# Substitutions in a minibinder against a bacterial PilZ domain-containing protein

Target sequence: MRKFIRHPSDVPIEILAGHTDRQETNKLNNVGFGGLSCKSDVFMESGILIRVRIPLVRPAFETEGQVVWCKKQNGNFDIGIEFTESKKAFAVRMVEQICHIEHYKKEIFKTEGRKLNGNEAASEWIGRYASEFPNP

Starting binder sequence: SMTYSELIKLLKKLIEKLLEIAEEEEDAEEPSEKYFHLAMIIILTASVIEDLIEKSGDSSEEEKEMADKVIKVAQNAPSKEEVKEILKEVE

Structure prediction before any mutation:
């Protein structure tokens, strides 16, 4: 059983607190075990409810969570978020796949010089890897 | 990159596989890790299909509704009967 994925890809995430329209562009640190962690320029009090949006792949992945800790780190903050939906194991797995897609996008740029957007990368990743998964 | 037709064929194959696993695990109290992982791949594939439909401008409402239904069902640990239902939607 996984606890946290040690393959952060600096995936941009948006955190929306309360009813505000305000978007905060943050960077994903880790994902696993019912939640994620990210960097933030803003302190967030433990217990507040937030919405997480990850727009790398359209439609953007959106889910709800709760801040469970916030720690000052070198002038910024690291925030731990726990997903509050009844299917939070699924949310962790979706975030993990989005991280794999971002990694694939970066690898293709470095090895082949091709710039892919998120959905182009997802389409290629699915074609290369998903056909092996169901029935190798 | 994969075409719409290739993505639809892949989606059908993935849902067929999910049905196989659902039948193998019918007596289990909880879905296996492979069941959840495959459901998530199905959701991602349907999401890419939906994006292609949106970009085409000529896409049918039926195909978008099919993709939305697949996503909704697959994200909620679907029963064997629910998997059979979405397989029919993709055919």
């Amino acid at each position: 059983m996984r606890k946290f994925i040690r393959h952060p890809s600096d995936v941009p995430i948006e955190i929306l607190a309360g009813h505000t329209d305000r978007q905060e562009t943050n960077k994903l640190n880790n994902v696993g075990f019912g939640g994620l962690s990210c960097k933030s320029d803003v302190f967030m009090e433990s217990g507040i409810l937030i919405r997480v949006r990850i727009p790398l792949v359209r439609p953007a992945f959106e889910t709800e969570g709760q801040v469970v800790w916030c720690k000052k780190q070198n002038g910024n903050f690291d925030i731990g978020i726990e997903f509050t939906e009844s299917k939070k194991a699924f949310a962790v797995r979706m975030v993990e796949q989005i991280c794999h897609i971002e990694h694939y996008k970066k690898e293709i740029f470095k090895t082949e010089g091709r710039k892919l957007n998120g959905n182009e990368a997802a389409s290629e990743w699915i074609g290369r890897y998903a056909s092996e998964f169901p029935n190798p | 990159s994969m075409t719409y037709s290739e993505l639809i064929k892949l989606l059908k194959k993935l849902i067929e596989k999910l049905l196989e696993i659902a039948e193998e695990e019918e007596d289990a109290e909880e879905p296996s890790e492979k069941y959840f992982h495959l459901a998530m791949i199905i959701i991602l594939t349907a999401s890419v299909i939906e994006d292609l439909i949106e970009k085409s401008g000529d896409s049918s409402e039926e195909e978008k509704e099919m993709a939305d239904k697949v996503i909704k069902v697959a994200q909620n640990a679907p029963s064997k009967e629910e998997v059979k239902e979405i397989l029919k939607e993709v055919e």

The target was a bacterial PilZ domain-containing protein, and the binder was a 91-residue helical design. All structures and binding effects reported here were computed, and none was measured.

The site combined a helical surface of the target, including F90, R93, M94, Q97 and I101, with a second helical stretch around N119 to I126 and loop residues such as V57, R58 and F133. The binder met it mainly through helix 2. Binder M40 and I43 lay against target M94, binder L44 against target V57, I101, W125 and I126, and binder V48 against target A122 and S123. Binder E33 formed a salt bridge with target R93, and binder H37 a hydrogen bond with target Q97.

Each step introduced one or more substitutions into the template, meaning the best design up to that point, and was compared with it.

## Step 1: M2A, L14F and N76F

In silico, M2A, L14F and N76F together lowered affinity for the target. In the starting design, binder M2 in the N-terminal loop grazed target S123 and G127, binder L14 in helix 1 made no lasting contact, and binder N76 in helix 3 just reached target K87. The variant could not be placed reliably, so its new contacts were unknown and no single substitution could be blamed. The starting design remained the template.

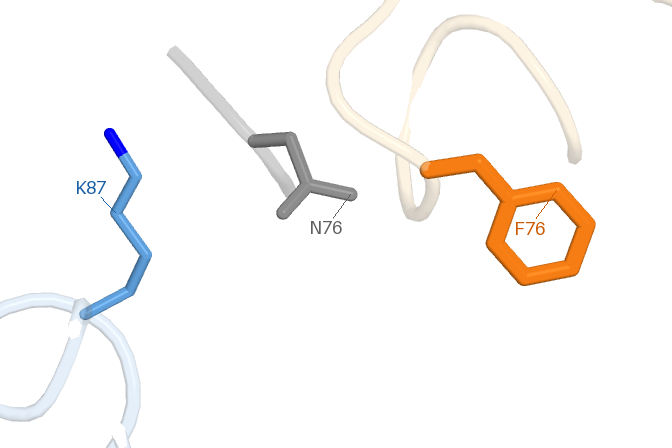
N76F beside target K87, with the variant laid onto the earlier pose; in the close-ups the old side chain is gray, the new one orange and the target's residues blue. Dashes in these pictures mark polar contacts in a single prediction; the description keeps to bonds found in a majority of the models.

## Step 2: L14V, F36M and I43Q

The combination of L14V, F36M and I43Q was predicted to bind more loosely than the template. In helix 2, binder F36 had lightly touched target F90, and binder I43 had rested on target F90 and M94. No dependable model of the new complex emerged. A polar glutamine plausibly suited that nonpolar patch less well than isoleucine, but its effect was not isolated. None of the substitutions was kept.

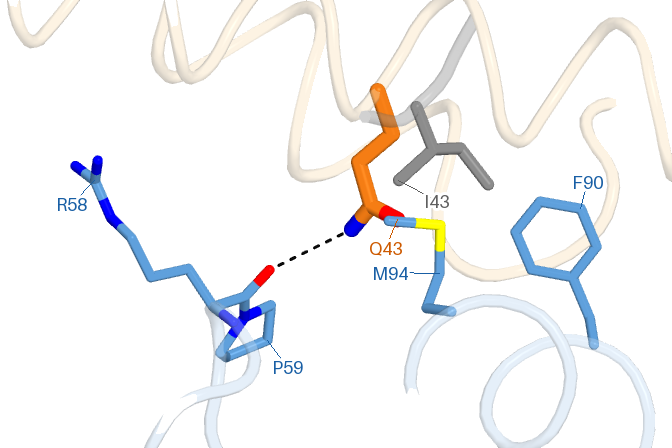
I43Q with target R58, P59, F90 and M94.

## Step 3: N76D

The N76D variant was expected to bind about as strongly as the template. The asparagine had made only marginal contact with target K87. Aspartate offered a complementary charge, yet it formed no persistent contact in this model, and binder V48 lost its packing against target S123. The template was unchanged.

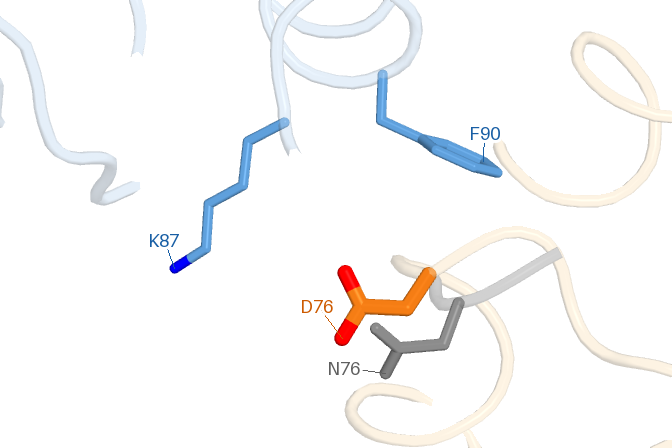
N76D with target K87 and F90.

## Step 4: L87V

With L87V, predicted binding improved relative to the template. Binder position 87 lay in helix 4, and neither leucine nor valine made a sustained contact with the target. Elsewhere, binder L44 gained packing against target M94 and Q97. The smaller side chain may have altered how the binder's helices settled and so reseated helix 2, although this was only an inference. The L87V variant became the template.

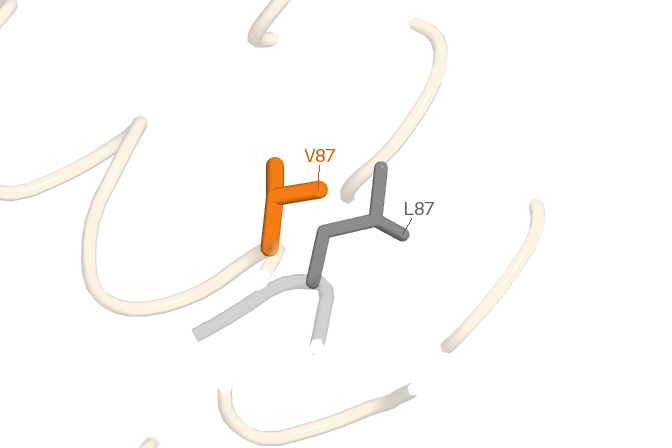
L87V, with the old binder laid onto the new pose and no target residue close enough to be drawn.

## Step 5: I41R

Applied to the template, I41R disfavored binding in the model. Binder I41, in helix 2, had no consistent target contact in this template. The arginine lay against target I126 and hydrogen-bonded to the backbone of target A130, F133 and P134, and the pose shifted. Binder E33 gained a hydrogen bond to target Q97, while binder F36 and M40 picked up target R93 and I126, respectively.

However, binder I43 lost target F90, binder L44 lost target M94, and binder M2 lost target G127. The new contacts apparently did not repay the disturbed nonpolar packing, and the substitution was dropped.

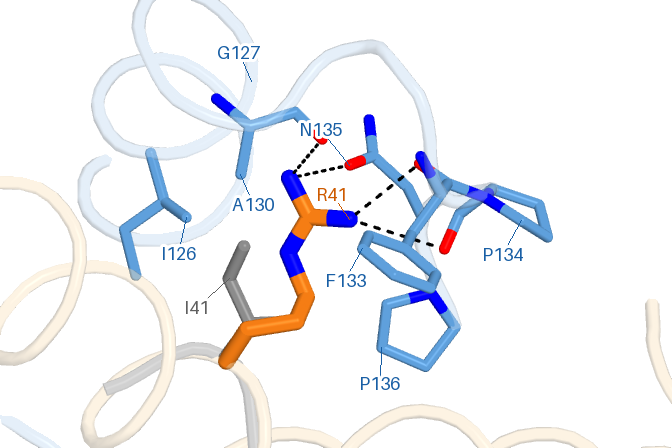
I41R with target I126, G127, A130 and F133 to P136, the old binder being laid onto the new pose.

## Step 6: Q75K

Modelling Q75K suggested poorer binding to the target. Binder Q75, in helix 3, had brushed target A60, F61, E62 and F90. The lysine kept only a faint contact with F90 and formed no salt bridge with E62. Binder F36 gained target R93, but binder L44 lost target M94 and Q97, which may have contributed to the decline. Glutamine was retained.

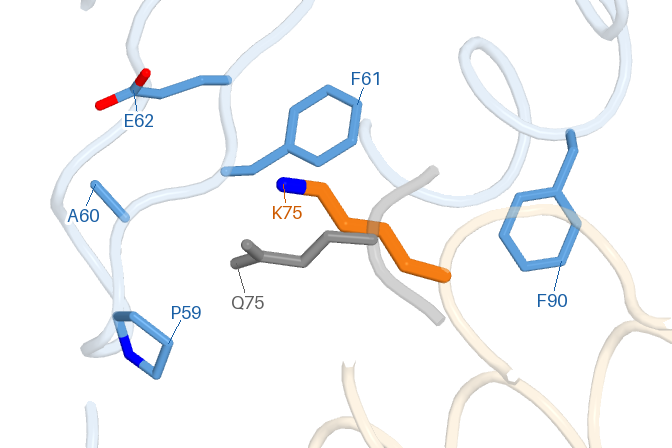
Q75K with target P59, A60, F61, E62 and F90.

## Step 7: M40N

In silico, M40N sharply lowered affinity for the target. Binder M40 sat in the middle of the helix 2 binding face, against target M94 and Q97, and its replacement left no trustworthy binding pose. Asparagine is a poor helix former, and its amide is costly to bury without hydrogen-bonding partners. Either property could have counted against it next to target M94. The substitution was discarded.

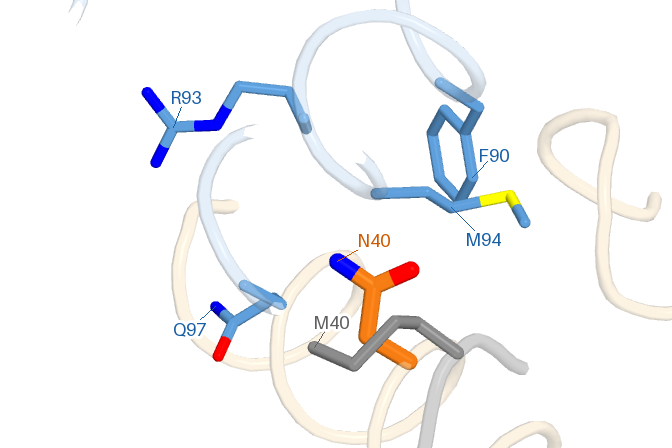
M40N with target F90, R93, M94 and Q97.

## Step 8: K55Q

K55Q was predicted to bind more loosely than the template. Binder K55, in helix 2, had placed a positive charge near target R58, and the neutral glutamine removed that pairing while only skimming the arginine. Binder A39 gained target F90, but binder K17 lost target F133 and binder L44 lost target Q97. The local contacts did not explain the result, since relieving a repulsion would ordinarily help. Lysine stayed.

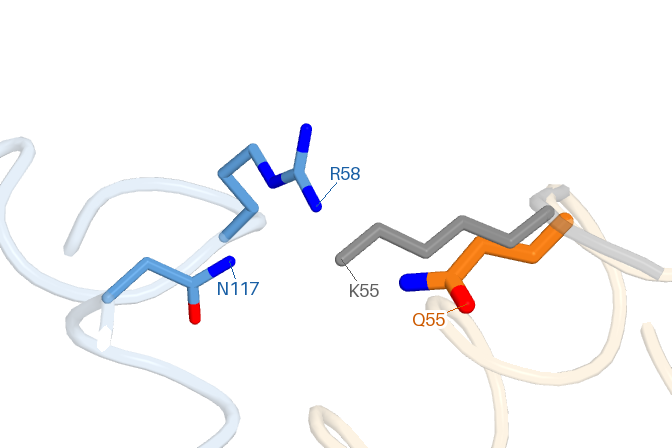
K55Q with target R58 and N117.

## Step 9: I41L, L44E and I71L

The variant carrying I41L, L44E and I71L was expected to bind far less strongly, and its position on the target could not be established. Binder L44 had nestled among target V57, M94, Q97, I101 and I126, while binder I71 in helix 3 had rested on target P59 and binder I41 had lacked a regular partner. Placing a carboxylate in the largely hydrophobic pocket around L44 was the likeliest cause, though the two conservative substitutions could not be excluded. The template was kept.

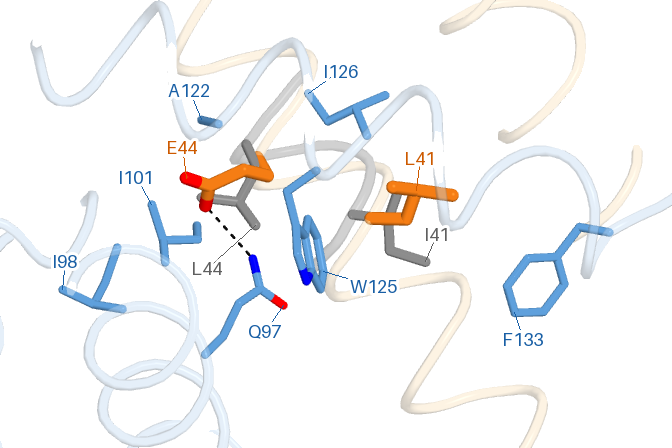
L44E and I41L with target Q97, I98, I101, A122, W125, I126 and F133.

## Step 10: D51Y

With D51Y, predicted binding deteriorated greatly relative to the template. Binder D51, in helix 2, had formed a salt bridge with target R58 and packed against target N119. The tyrosine variant gave no reliable bound structure. Tyrosine removed the negative charge and added a bulky ring, so lost charge pairing, crowding or both may have been responsible. Aspartate was retained.

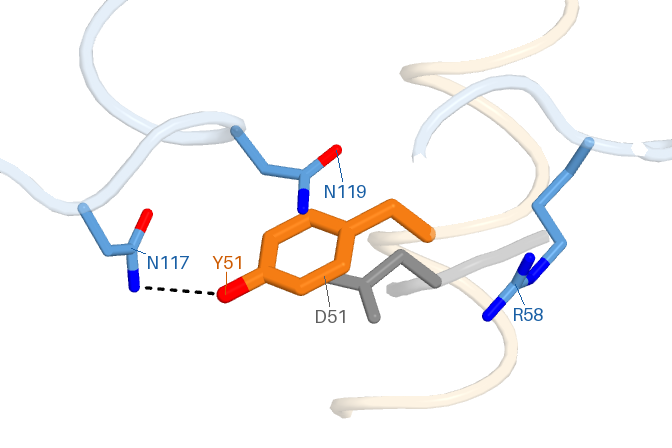
D51Y with target R58, N117 and N119.

## Step 11: L14I

Applied to the template, L14I disfavored binding in the calculations. The leucine had not engaged the target steadily, whereas the isoleucine grazed target P134. The pose shifted, binder K17 lost target F133, and binder L44 lost target Q97. Leucine may have mattered for the positioning of helix 1, a reading consistent with the earlier variants containing L14F and L14V, although those carried other substitutions too. L14I was not adopted.

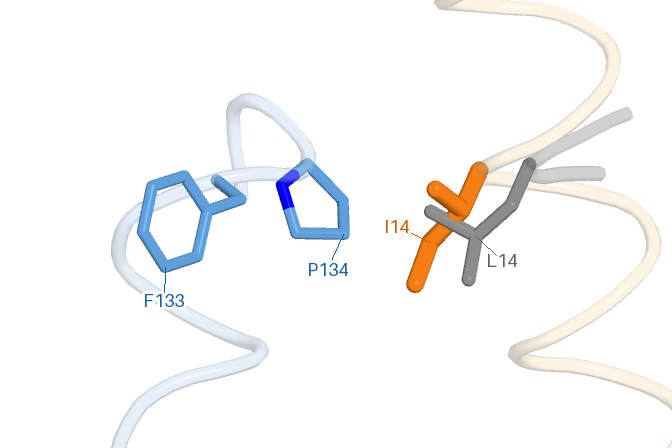
L14I with target F133 and P134.

## Step 12: Q75M

Modelling Q75M suggested weaker binding to the target. Methionine exchanged the glutamine's light contacts with target A60, F61, E62 and F90 for firmer packing on F61. Binder F36 gained target R93, and binder M2 lost target G127. These contacts offered no clear explanation. Taken with Q75K, the result suggested that a neutral, polar side chain suited this edge of the site, and glutamine was kept.

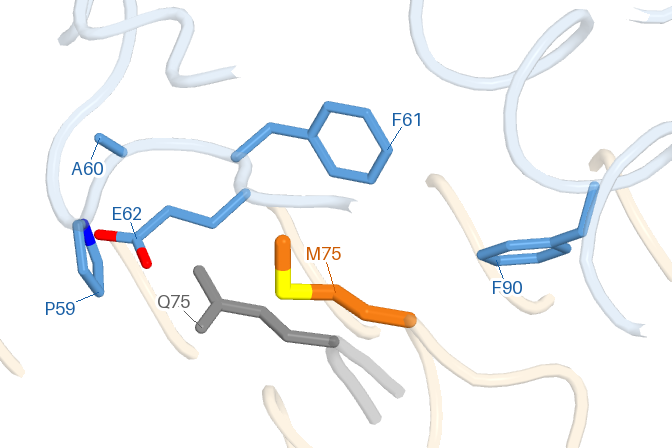
Q75M with target P59, A60, F61, E62 and F90.

## Step 13: F36I

In silico, F36I lowered affinity for the target. In this template the ring of binder F36 packed against target F90. The isoleucine instead met target R93, M94 and Q97 as the pose shifted. Binder E30 gained target A89 and a salt bridge with target R93, and binder M2 moved from target G127 to P136. Binder I43 lost target F90, and binder K17 lost target F133. The aromatic ring therefore seemed to help hold helix 2 in register over target F90, and it was retained.

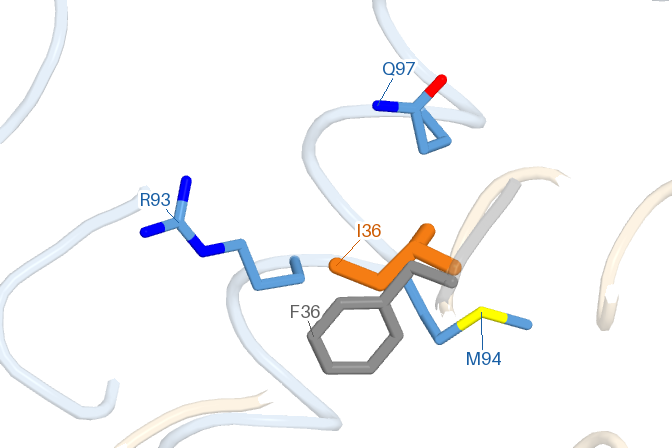
F36I with target R93, M94 and Q97, the old binder being laid onto the new pose.

## Step 14: M40A

M40A was predicted to bind far more tightly than the template. Whereas methionine had contacted target M94 and Q97, alanine packed against target R93 and M94. Binder F36 gained target A89, binder E33 gained a salt bridge with target R2, and binder K17 moved from target F133 to P134.

A small, helix-favoring side chain probably let helix 2 sit more snugly against the target. Since asparagine had fared so poorly here, shortening alone was evidently not enough, and the position appeared to prefer a residue that was both small and nonpolar. The M40A variant became the template.

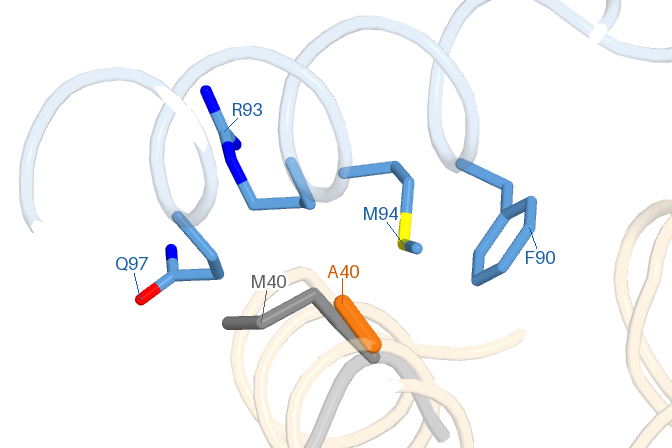
M40A with target F90, R93, M94 and Q97.

## Step 15: E50L, N76D and P78N

The variant carrying E50L, N76D and P78N was expected to bind more strongly. Binder position 50, in helix 2, only skimmed target P59 as either glutamate or leucine, and binder loop position 78 had no stable target contact before or after. Binder N76 had packed against target K87, and the aspartate now formed a salt bridge with it. Binder Q75 also gained packing on target F90.

The salt bridge was an attractive explanation, but N76D alone had been neutral in an earlier template, so the gain could not be assigned to it. All three substitutions entered the template.

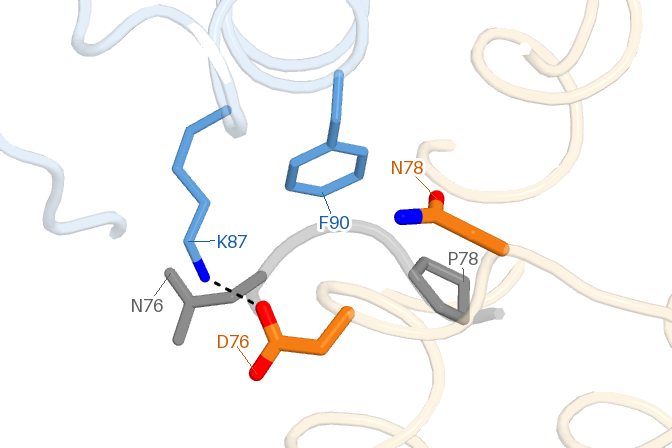
N76D and P78N with target K87 and F90.

## Step 16: L10M, L38I and L50R

With L10M, L38I and L50R, predicted binding deteriorated relative to the template. In helix 1, binder position 10 traded packing on target S131 for target A130. In helix 2, binder L38 had packed against target F133, which the isoleucine scarcely reached, and binder R50 touched target P59 as lightly as the leucine had. Binder A39 also lost target F90. Weaker packing on these two target rings may have been the cost, but the substitutions were not tested separately. None was carried forward.

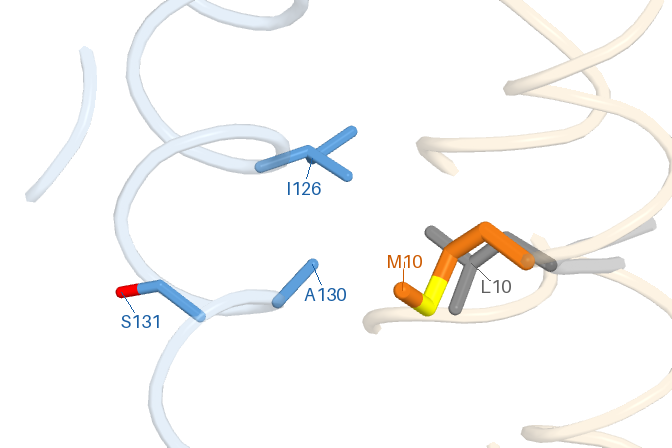
L10M with target I126, A130 and S131.

## Final design

The best design came from step 15 and differed from the start by M40A, E50L, N76D, P78N and L87V. It was predicted to bind far better than the starting design, and its interface was modelled with confidence.

Final binder sequence: SMTYSELIKLLKKLIEKLLEIAEEEEDAEEPSEKYFHLAAIIILTASVILDLIEKSGDSSEEEKEMADKVIKVAQDANSKEEVKEIVKEVE

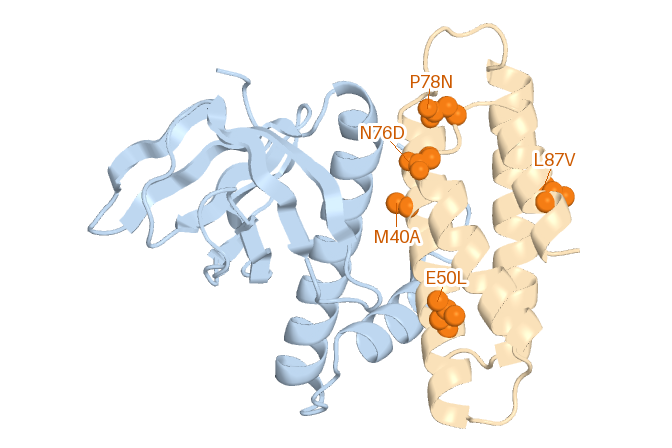
The whole final complex, with the target in pale blue, the binder in pale orange and the side chains that differ from the start as orange spheres.

## What the predictions favored for this target

The predictions favored a closely fitting, largely nonpolar face on binder helix 2. It carried an aromatic residue at position 36 against target A89, F90 and R93, a small alanine at 40 against target R93 and M94, and an aliphatic residue at 43 against target F90 and M94. Binder L44 occupied the pocket formed by target V57, M94, Q97 and I101. Binder L38, I41 and V48 extended the face to target F133, A130 and A122, respectively.

Polar contacts framed this core. Acidic binder residues met basic target residues, with E33 on R93, D51 on R58 and D76 on K87, and of these D51 had the clearest support from a single substitution. Binder H37 hydrogen-bonded to target Q97, and glutamine was preferred at binder position 75 beside target F90. Away from the interface, the models favored leucine at binder position 14 and valine at 87.

The predictions disfavored asparagine at binder position 40, tyrosine at 51, isoleucine at 36 and arginine at 41. Polar or charged residues at 43 and 44 also looked best avoided, although they were tried only in combinations. Neither adding hydrogen bonds at position 41 nor removing the like charge at 55 improved predicted binding, and both came with lost packing at binder L44.